# Reading a nanobody interface with ribonuclease P protein

The target is the protein component of ribonuclease P from Rhodospirillales, and the binder is a 121-residue nanobody.

Target sequence: MAAPDHEVGRLMRRPEFLAVAGTRRKHVAPGLILQVRRHDDKQRPAVGGPPIRFGLTASRKVGNAVVRNRARRRLREAARQLLSTHAAPGHDFVLVARGGTAERPWTDLLGDLTAGLKRLGLWREAEG

Starting design: QVQLVESGGGSVQAGGSLRLSCAASGVSLSSLEVGWFRQAPGKQREFVAAITASGSGEYYADSVKGRFTITRDNAKNTMYLQMDSLKPEDTAVYYCNAFRVVNGFYFFLYWGQGTQVTVSS

Predicted structure:
């Protein structure tokens, strides 16, 4: 079987983030919160776009600008490592930073995202 | 007791218009962000429109932009969704809600019971 790496895009606009949050499908972990929305039929017919997209949020209550930037970079890298290979296609995700995101050990942060995808039923094994 | 009550739903031919209302009691909408979501049978709940607490920002899903207009009347503790150029794809139960954004989270504090909108081709 061919390995199913999928193109991964970004959410950038507030309506896109609201759409994902409004599904109330989420998993809360120590290093992040993972929210998800399945693409609907309107998106599919209109789209040449990525089958997976993700957005990042890090409010000012996560910490100062340095802490927030570190949290965002770490979540972005976790998404880049896991989503193209392991996330079910046809979904938008939002990764929400928490107070511990910037300092959580890297393997634990990846584990949090993995657990979130598994808990939401959206984890796919690479190569079977 | 906080309640959000939707009204104004109904059946309409494609191309027609409807105006939904959402009246709140037990909470002041002026301190919250408010919005509309919809859910068609067999589909997940979908964002439609939202308006900020100040009333200075309006946000729309791409599928309704240019056709739907959200407004609020804080004196009446009510918000509205004007829906024009309706399409069969707009058929759904429409829910109003009130929410806050705290620490990067959307807290959907209150939801209405929903009002049916049906658009016939």
């Amino acid at each position: 079987m061919a390995a199913p790496d999928h193109e991964v895009g970004r959410l950038m606009r507030r309506p896109e983030f609201l759409a994902v949050a409004g599904t109330r499908r989420k998993h809360v972990a120590p290093g992040l919160i993972l929210q998800v929305r399945r693409h609907d039929d309107k998106q599919r017919p209109a789209v040449g776009g990525p089958p997976i997209r993700f957005g990042l949020t890090a409010s000012r209550k996560v910490g100062n600008a340095v802490v927030r930037n570190r949290a965002r970079r770490r979540l972005r890298e976790a998404a880049r490592q896991l989503l193209s290979t392991h996330a079910a296609p046809g979904h938008d995700f939002v990764l929400v930073a928490r107070g511990g995101t910037a300092e959580r050990p890297w393997t634990d942060l990846l584990g949090d995202l993995t657990a979130g995808l598994k808990r939401l039923g959206l984890w796919r094994e690479a190569e079977g | 007791q906080v309640q959000l009550v939707e009204s104004g739903g109904g059946s309409v031919q494609a191309g027609g218009s409807l105006r939904l209302s959402c009246a709140a009691s037990g909470v002041s909408l002026s301190s919250l962000e408010v919005g509309w979501f919809r859910q068609a049978p067999g589909k997940q709940r979908e964002f439609v429109a939202a308006i900020t607490a100040s009333g200075s920002g309006e946000y729309y899903a791409d599928s309704v932009k240019g056709r739907f207009t959200i407004t609020r009347d804080n004196a009446k503790n009510t918000m509205y969704l004007q829906m024009d150029s309706l399409k069969p794809e707009d058929t759904a139960v429409y829910y109003c809600n009130a929410f806050r954004v705290v620490n990067g989270f959307y807290f959907f504090l209150y939801w209405g019971q929903g009002t049916q909108v049906t658009v016939s081709s």

Nanobody numbering is sequential along the chain. All structures and binding effects here are model predictions, and experiments might show otherwise.

The starting design sits against a target helix. Binder Glu33, in CDR1, forms a salt bridge with the helix's Arg14, while Tyr59, in CDR2, lies against target Arg14 and Pro15. Framework Phe37 and Phe47 and CDR3 residues Phe99, Tyr106 and Phe108 cover more of the helix. Binder Phe105 reaches across to Ile33 and Val96 on the target's strands.

## 1. Thr52Ser and Tyr106Gly

Together, Thr52Ser and Tyr106Gly are predicted to weaken binding to the target. Thr52, in CDR2, only grazes target Arg14, whereas Tyr106 rests on target Phe17, Leu18 and Ala21. The variant has no reliable pose. Losing the ring is a plausible cause, but the swaps are not tested separately. We keep the starting design.

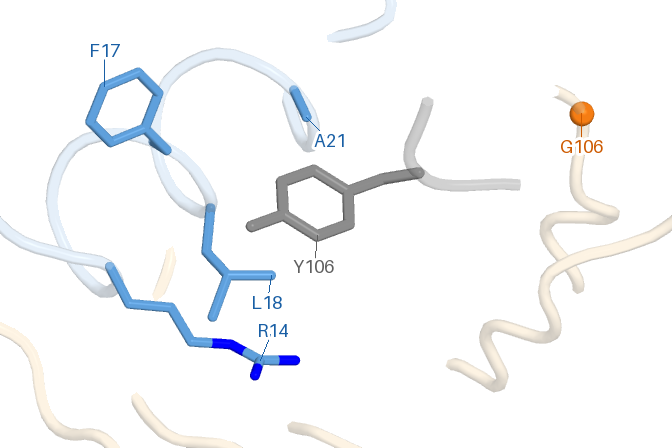
Tyr106Gly overlaid on the earlier pose near target Arg14, Phe17, Leu18 and Ala21, with the old side chain gray, the new residue orange and the target blue. Here and below, any dashes link polar atoms that lie close in one sampled model; some don't hold up in repeat predictions, and the text doesn't count them.

## 2. Tyr59Leu

The sequence containing Tyr59Leu is predicted to bind more loosely. Tyrosine offers a flat face to target Arg14 and Pro15, both common partners for aromatic rings. Branched leucine may cover them less well, though its placement is uncertain. Tyr59 stays.

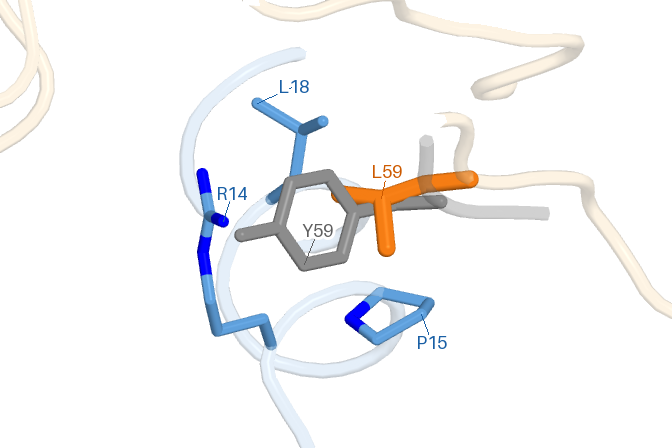
Tyr59Leu with target Arg14, Pro15 and Leu18.

## 3. Phe108Tyr

If Phe108Tyr is made, the binder is expected to bind worse. Phe108 lies on target Ala21 and Gly22, whose small size lets a ring approach the helix closely. An added hydroxyl might be crowded or lack a partner there, but no dependable pose confirms this. Phe108 stays.

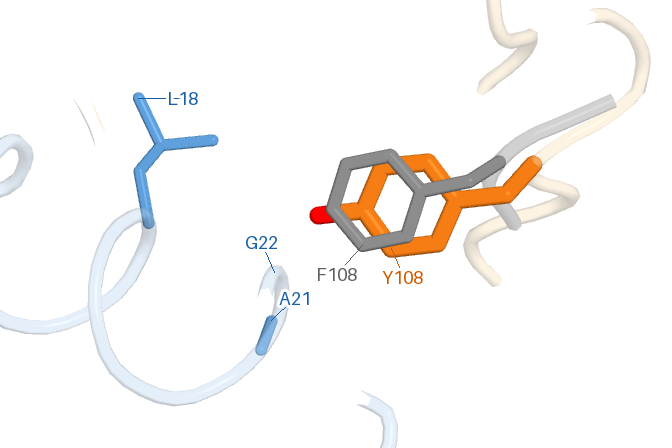
Phe108Tyr overlaid on the earlier pose, beside target Leu18, Ala21 and Gly22.

## 4. Phe105Tyr and Tyr106Phe

With Phe105Tyr and Tyr106Phe, predicted binding is tighter than for the best design so far. Tyr105 keeps the packing on target Ile33 and Val96 and adds a hydrogen bond to target Lys26. Phe106 covers the same nonpolar patch as the tyrosine it replaces: target Phe17, Leu18 and Ala21.

In effect, a hydroxyl moves to a position where it finds a partner, although this variant alone cannot divide the credit. Both swaps are carried forward.

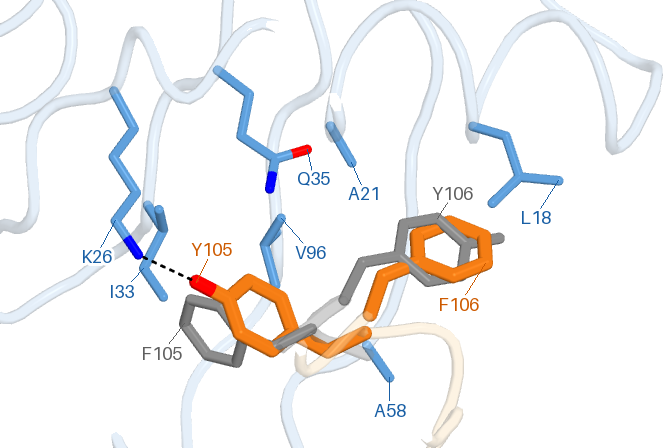
Phe105Tyr and Tyr106Phe among target Leu18, Ala21, Lys26, Ile33 and Val96.

## 5. Tyr59Arg

Tyr59Arg is predicted to weaken binding greatly. It replaces the ring against target Arg14 and Pro15 with a flexible, positively charged chain. Repulsion from Arg14 may compound the lost packing, but the model cannot place the variant with confidence. The swap is dropped.

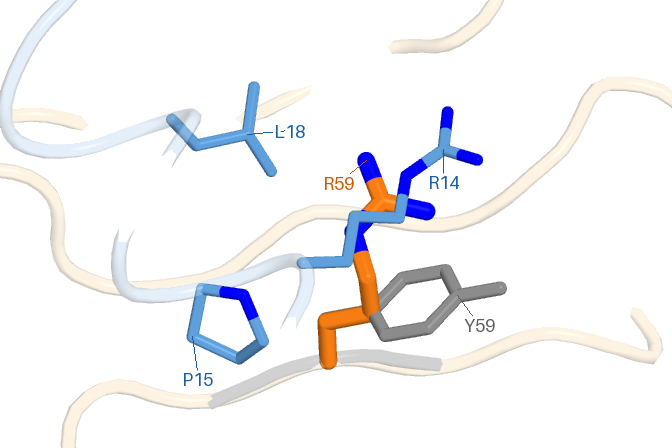
Tyr59Arg overlaid on the earlier pose, near target Arg14, Pro15 and Leu18.

## 6. Asn103Tyr and Tyr105Gln

The sequence containing Asn103Tyr and Tyr105Gln binds more loosely in the prediction. Before these CDR3 swaps, Asn103 touches target loop residue Ser59, and Tyr105 engages target Lys26, Ile33 and Val96. Afterward, the pose is unresolved. Glutamine can hydrogen-bond but lacks a broad nonpolar face, and the added bulk at 103 could also matter. Neither swap is kept.

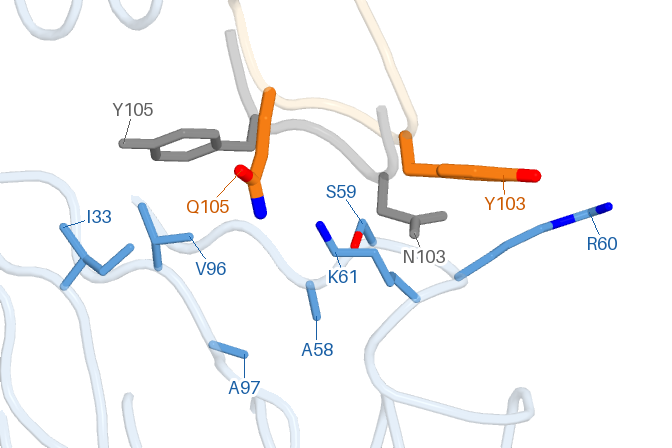
Asn103Tyr and Tyr105Gln near target Ile33, Ser59, Arg60 and Val96.

## 7. Phe106Trp

If Phe106Trp is made, the binder is expected to bind much worse. Phenylalanine fits against target Phe17, Leu18 and Ala21, while the tryptophan variant yields no trustworthy pose. Since tyrosine also packs here, the patch may have room for a single ring but not a fused pair. Phe106 stays.

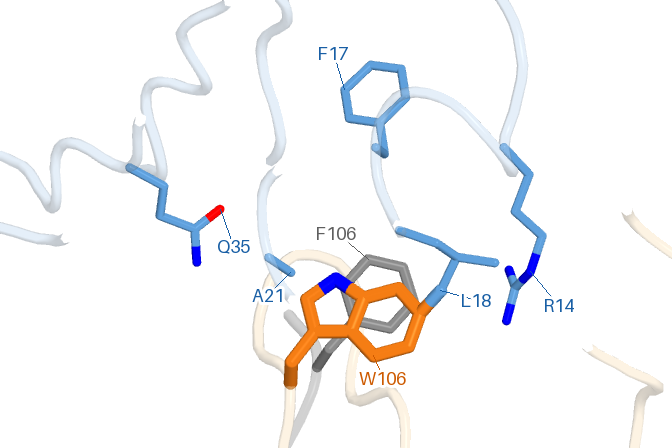
Phe106Trp with target Phe17, Leu18, Ala21 and Gln35.

## 8. Tyr59His

With Tyr59His, modelled binding is far looser than for the best design so far. Histidine is aromatic, but smaller and more polar than the tyrosine covering target Arg14 and Pro15, and its own contacts are uncertain. Taken with leucine and arginine, it suggests that this position favors a broad ring. Tyr59 remains.

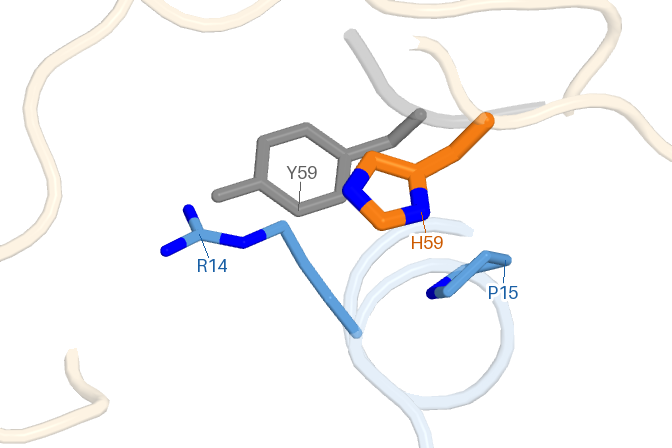
Tyr59His beside target Arg14 and Pro15.

## 9. Phe108Gly

Phe108Gly weakens predicted binding. In the best design so far, Phe108 touches target Leu18 as well as Ala21 and Gly22. Glycine removes that side chain and frees the backbone, and no clear pose emerges. Since tyrosine also fares worse, an unsubstituted ring seems to suit this spot, and we keep it.

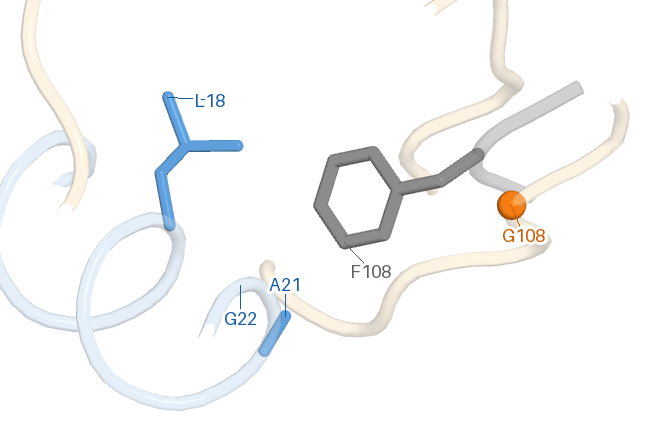
Phe108Gly with target Leu18, Ala21 and Gly22.

## 10. Tyr105His

The sequence containing Tyr105His is computed to bind more loosely. Tyrosine spans target Ile33 and Val96 while reaching target Lys26 with its hydroxyl. The shorter histidine may be unable to do both, though its position is not established. Tyr105 stays.

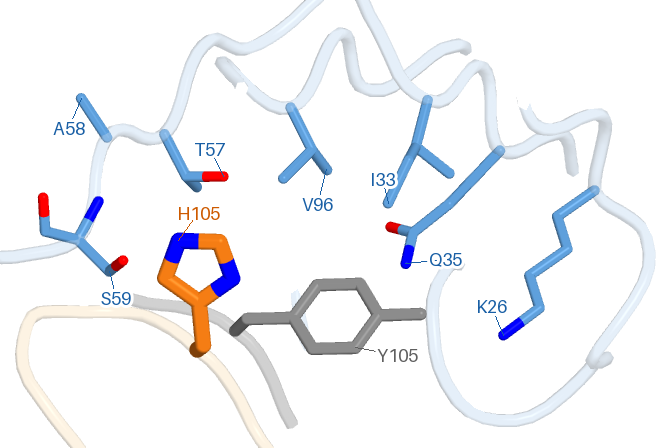
Tyr105His near target Lys26, Ile33 and Val96.

## 11. Tyr105Phe

If Tyr105Phe is made, the binder is expected to bind much worse. This reversal removes only the hydroxyl that bonds to target Lys26, yet the pose becomes unreliable. It isolates one half of variant 4: with Phe106 present, tyrosine is strongly preferred at 105, plausibly because it combines packing with a polar tip. The reversal is dropped.

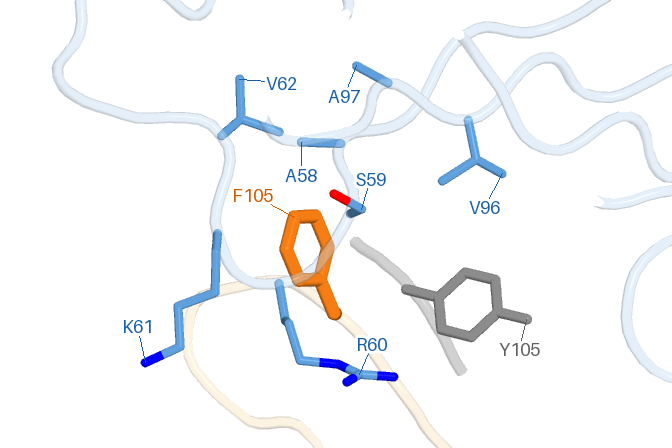
Tyr105Phe overlaid on the earlier pose, near target Ala58, Ser59, Arg60 and Val96.

## 12. Phe99Gly

With Phe99Gly, predicted binding is far looser than for the best design so far. Phe99 rests on target Leu18, and the glycine variant has no convincing placement. The swap may uncover that nonpolar side chain, make CDR3 floppier, or both. Phe99 stays.

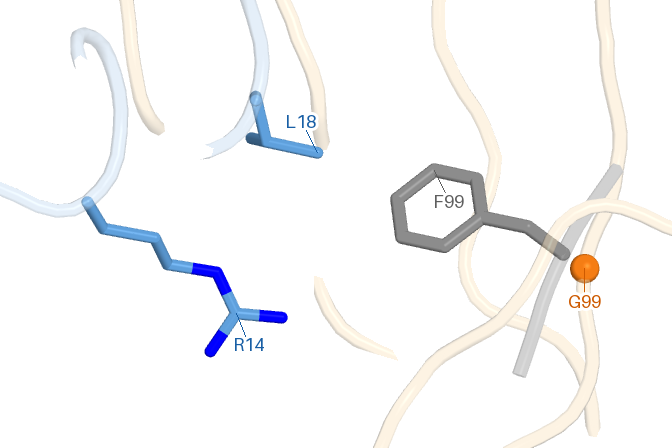
Phe99Gly overlaid on the earlier pose, beside target Arg14 and Leu18.

## 13. Gly104Asn

Gly104Asn is predicted to strengthen binding. This CDR3 glycine only brushes target Thr57 and Ala58. Asparagine hydrogen-bonds to target Arg14 and sits against target Phe17, and its amide oxygen is a natural acceptor for arginine.

The surroundings also shift: binder Val101 now touches target Arg14, while binder Glu33 loses its salt bridge to it. The new contacts apparently outweigh that loss. Asn104 is carried forward.

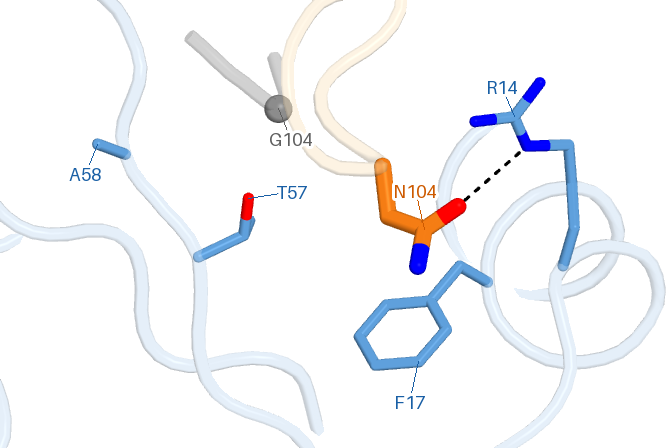
Gly104Asn with target Arg14, Phe17, Thr57 and Ala58.

## 14. Glu33Trp

The sequence containing Glu33Trp is predicted to bind more tightly. Binder Glu33 by now has no lasting contact with the target, whereas tryptophan lies against target Arg14. Its broad, electron-rich rings suit arginine's flat, charged end, which may explain the gain.

Binder Asn104 also gains packing and a backbone hydrogen bond with target Thr57. Meanwhile, binder Val101 leaves target Arg14, and binder Phe108 leaves target Leu18. Trp33 is carried forward.

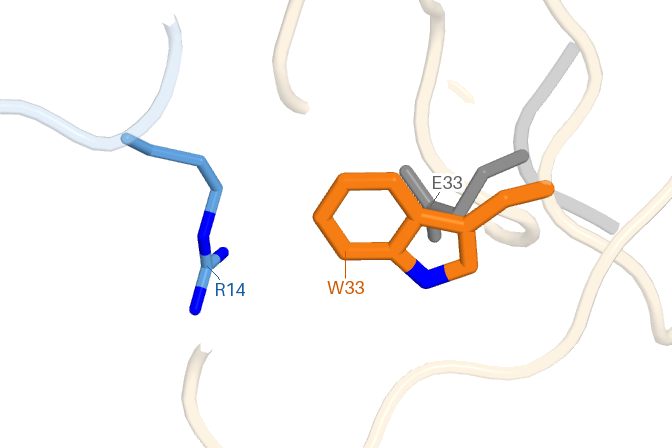
Glu33Trp beside target Arg14.

## 15. Tyr105Lys

If Tyr105Lys is made, the binder is expected to bind much worse. At this stage Tyr105 lies against target Ile33, Ser59 and Val96, and no longer bonds to Lys26. Lysine keeps the contacts with Ser59 and Val96 but loses Ile33.

Binder Asn103 gains a contact with target Ser59, but binder Val102 leaves target Arg60, and Asn104 loses its hold on target Thr57. The ring thus seems to support neighboring CDR3 contacts, and lysine's charge may also be unwelcome near target Lys26. Tyr105 stays.

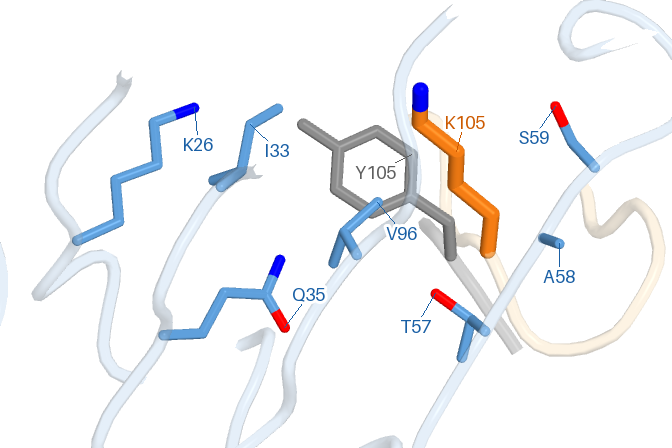
Tyr105Lys among target Lys26, Ile33, Thr57, Ser59 and Val96.

## What this target wants

The best design overall is variant 14, carrying Glu33Trp, Gly104Asn, Phe105Tyr and Tyr106Phe. It has a confidently modelled interface and is predicted to bind far better than the starting design.

Final design: QVQLVESGGGSVQAGGSLRLSCAASGVSLSSLWVGWFRQAPGKQREFVAAITASGSGEYYADSVKGRFTITRDNAKNTMYLQMDSLKPEDTAVYYCNAFRVVNNYFFFLYWGQGTQVTVSS

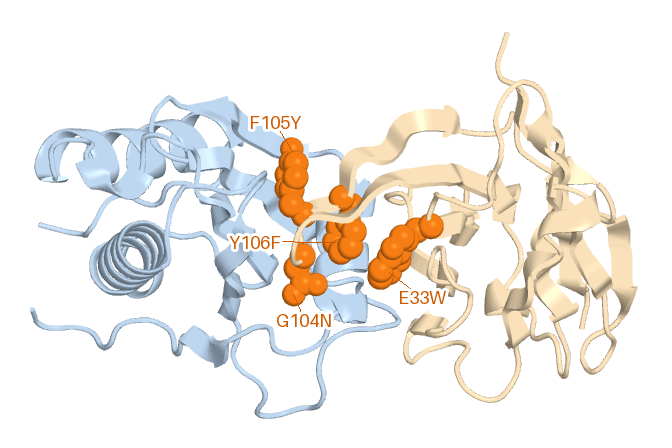
The final complex, with the target pale blue, the binder pale orange and the side chains that differ from the start as orange spheres.

The predictions favor surrounding target Arg14 with rings and hydrogen bonds. Binder Trp33 and Tyr59 pack against it, while Tyr59, Asn104 and the Asn103 backbone hydrogen-bond to it.

Along the rest of the helix, they favor phenylalanines at binder positions 99, 106 and 108, covering target Phe17, Leu18, Ala21 and Gly22. Over target Ile33, Ser59 and Val96, tyrosine at 105 outperforms every alternative tried, although its bond to target Lys26 does not persist. The binder's framework also makes contacts, untested by any swap: Phe37 and Phe47 on the helix, Gln44 with target Arg38, and Asp62 in a salt bridge with target Arg13.

The predictions argue against stripping interface rings down to glycine, enlarging Phe106 to tryptophan, adding a hydroxyl to Phe108, and replacing Tyr59 or Tyr105 with smaller or positively charged side chains.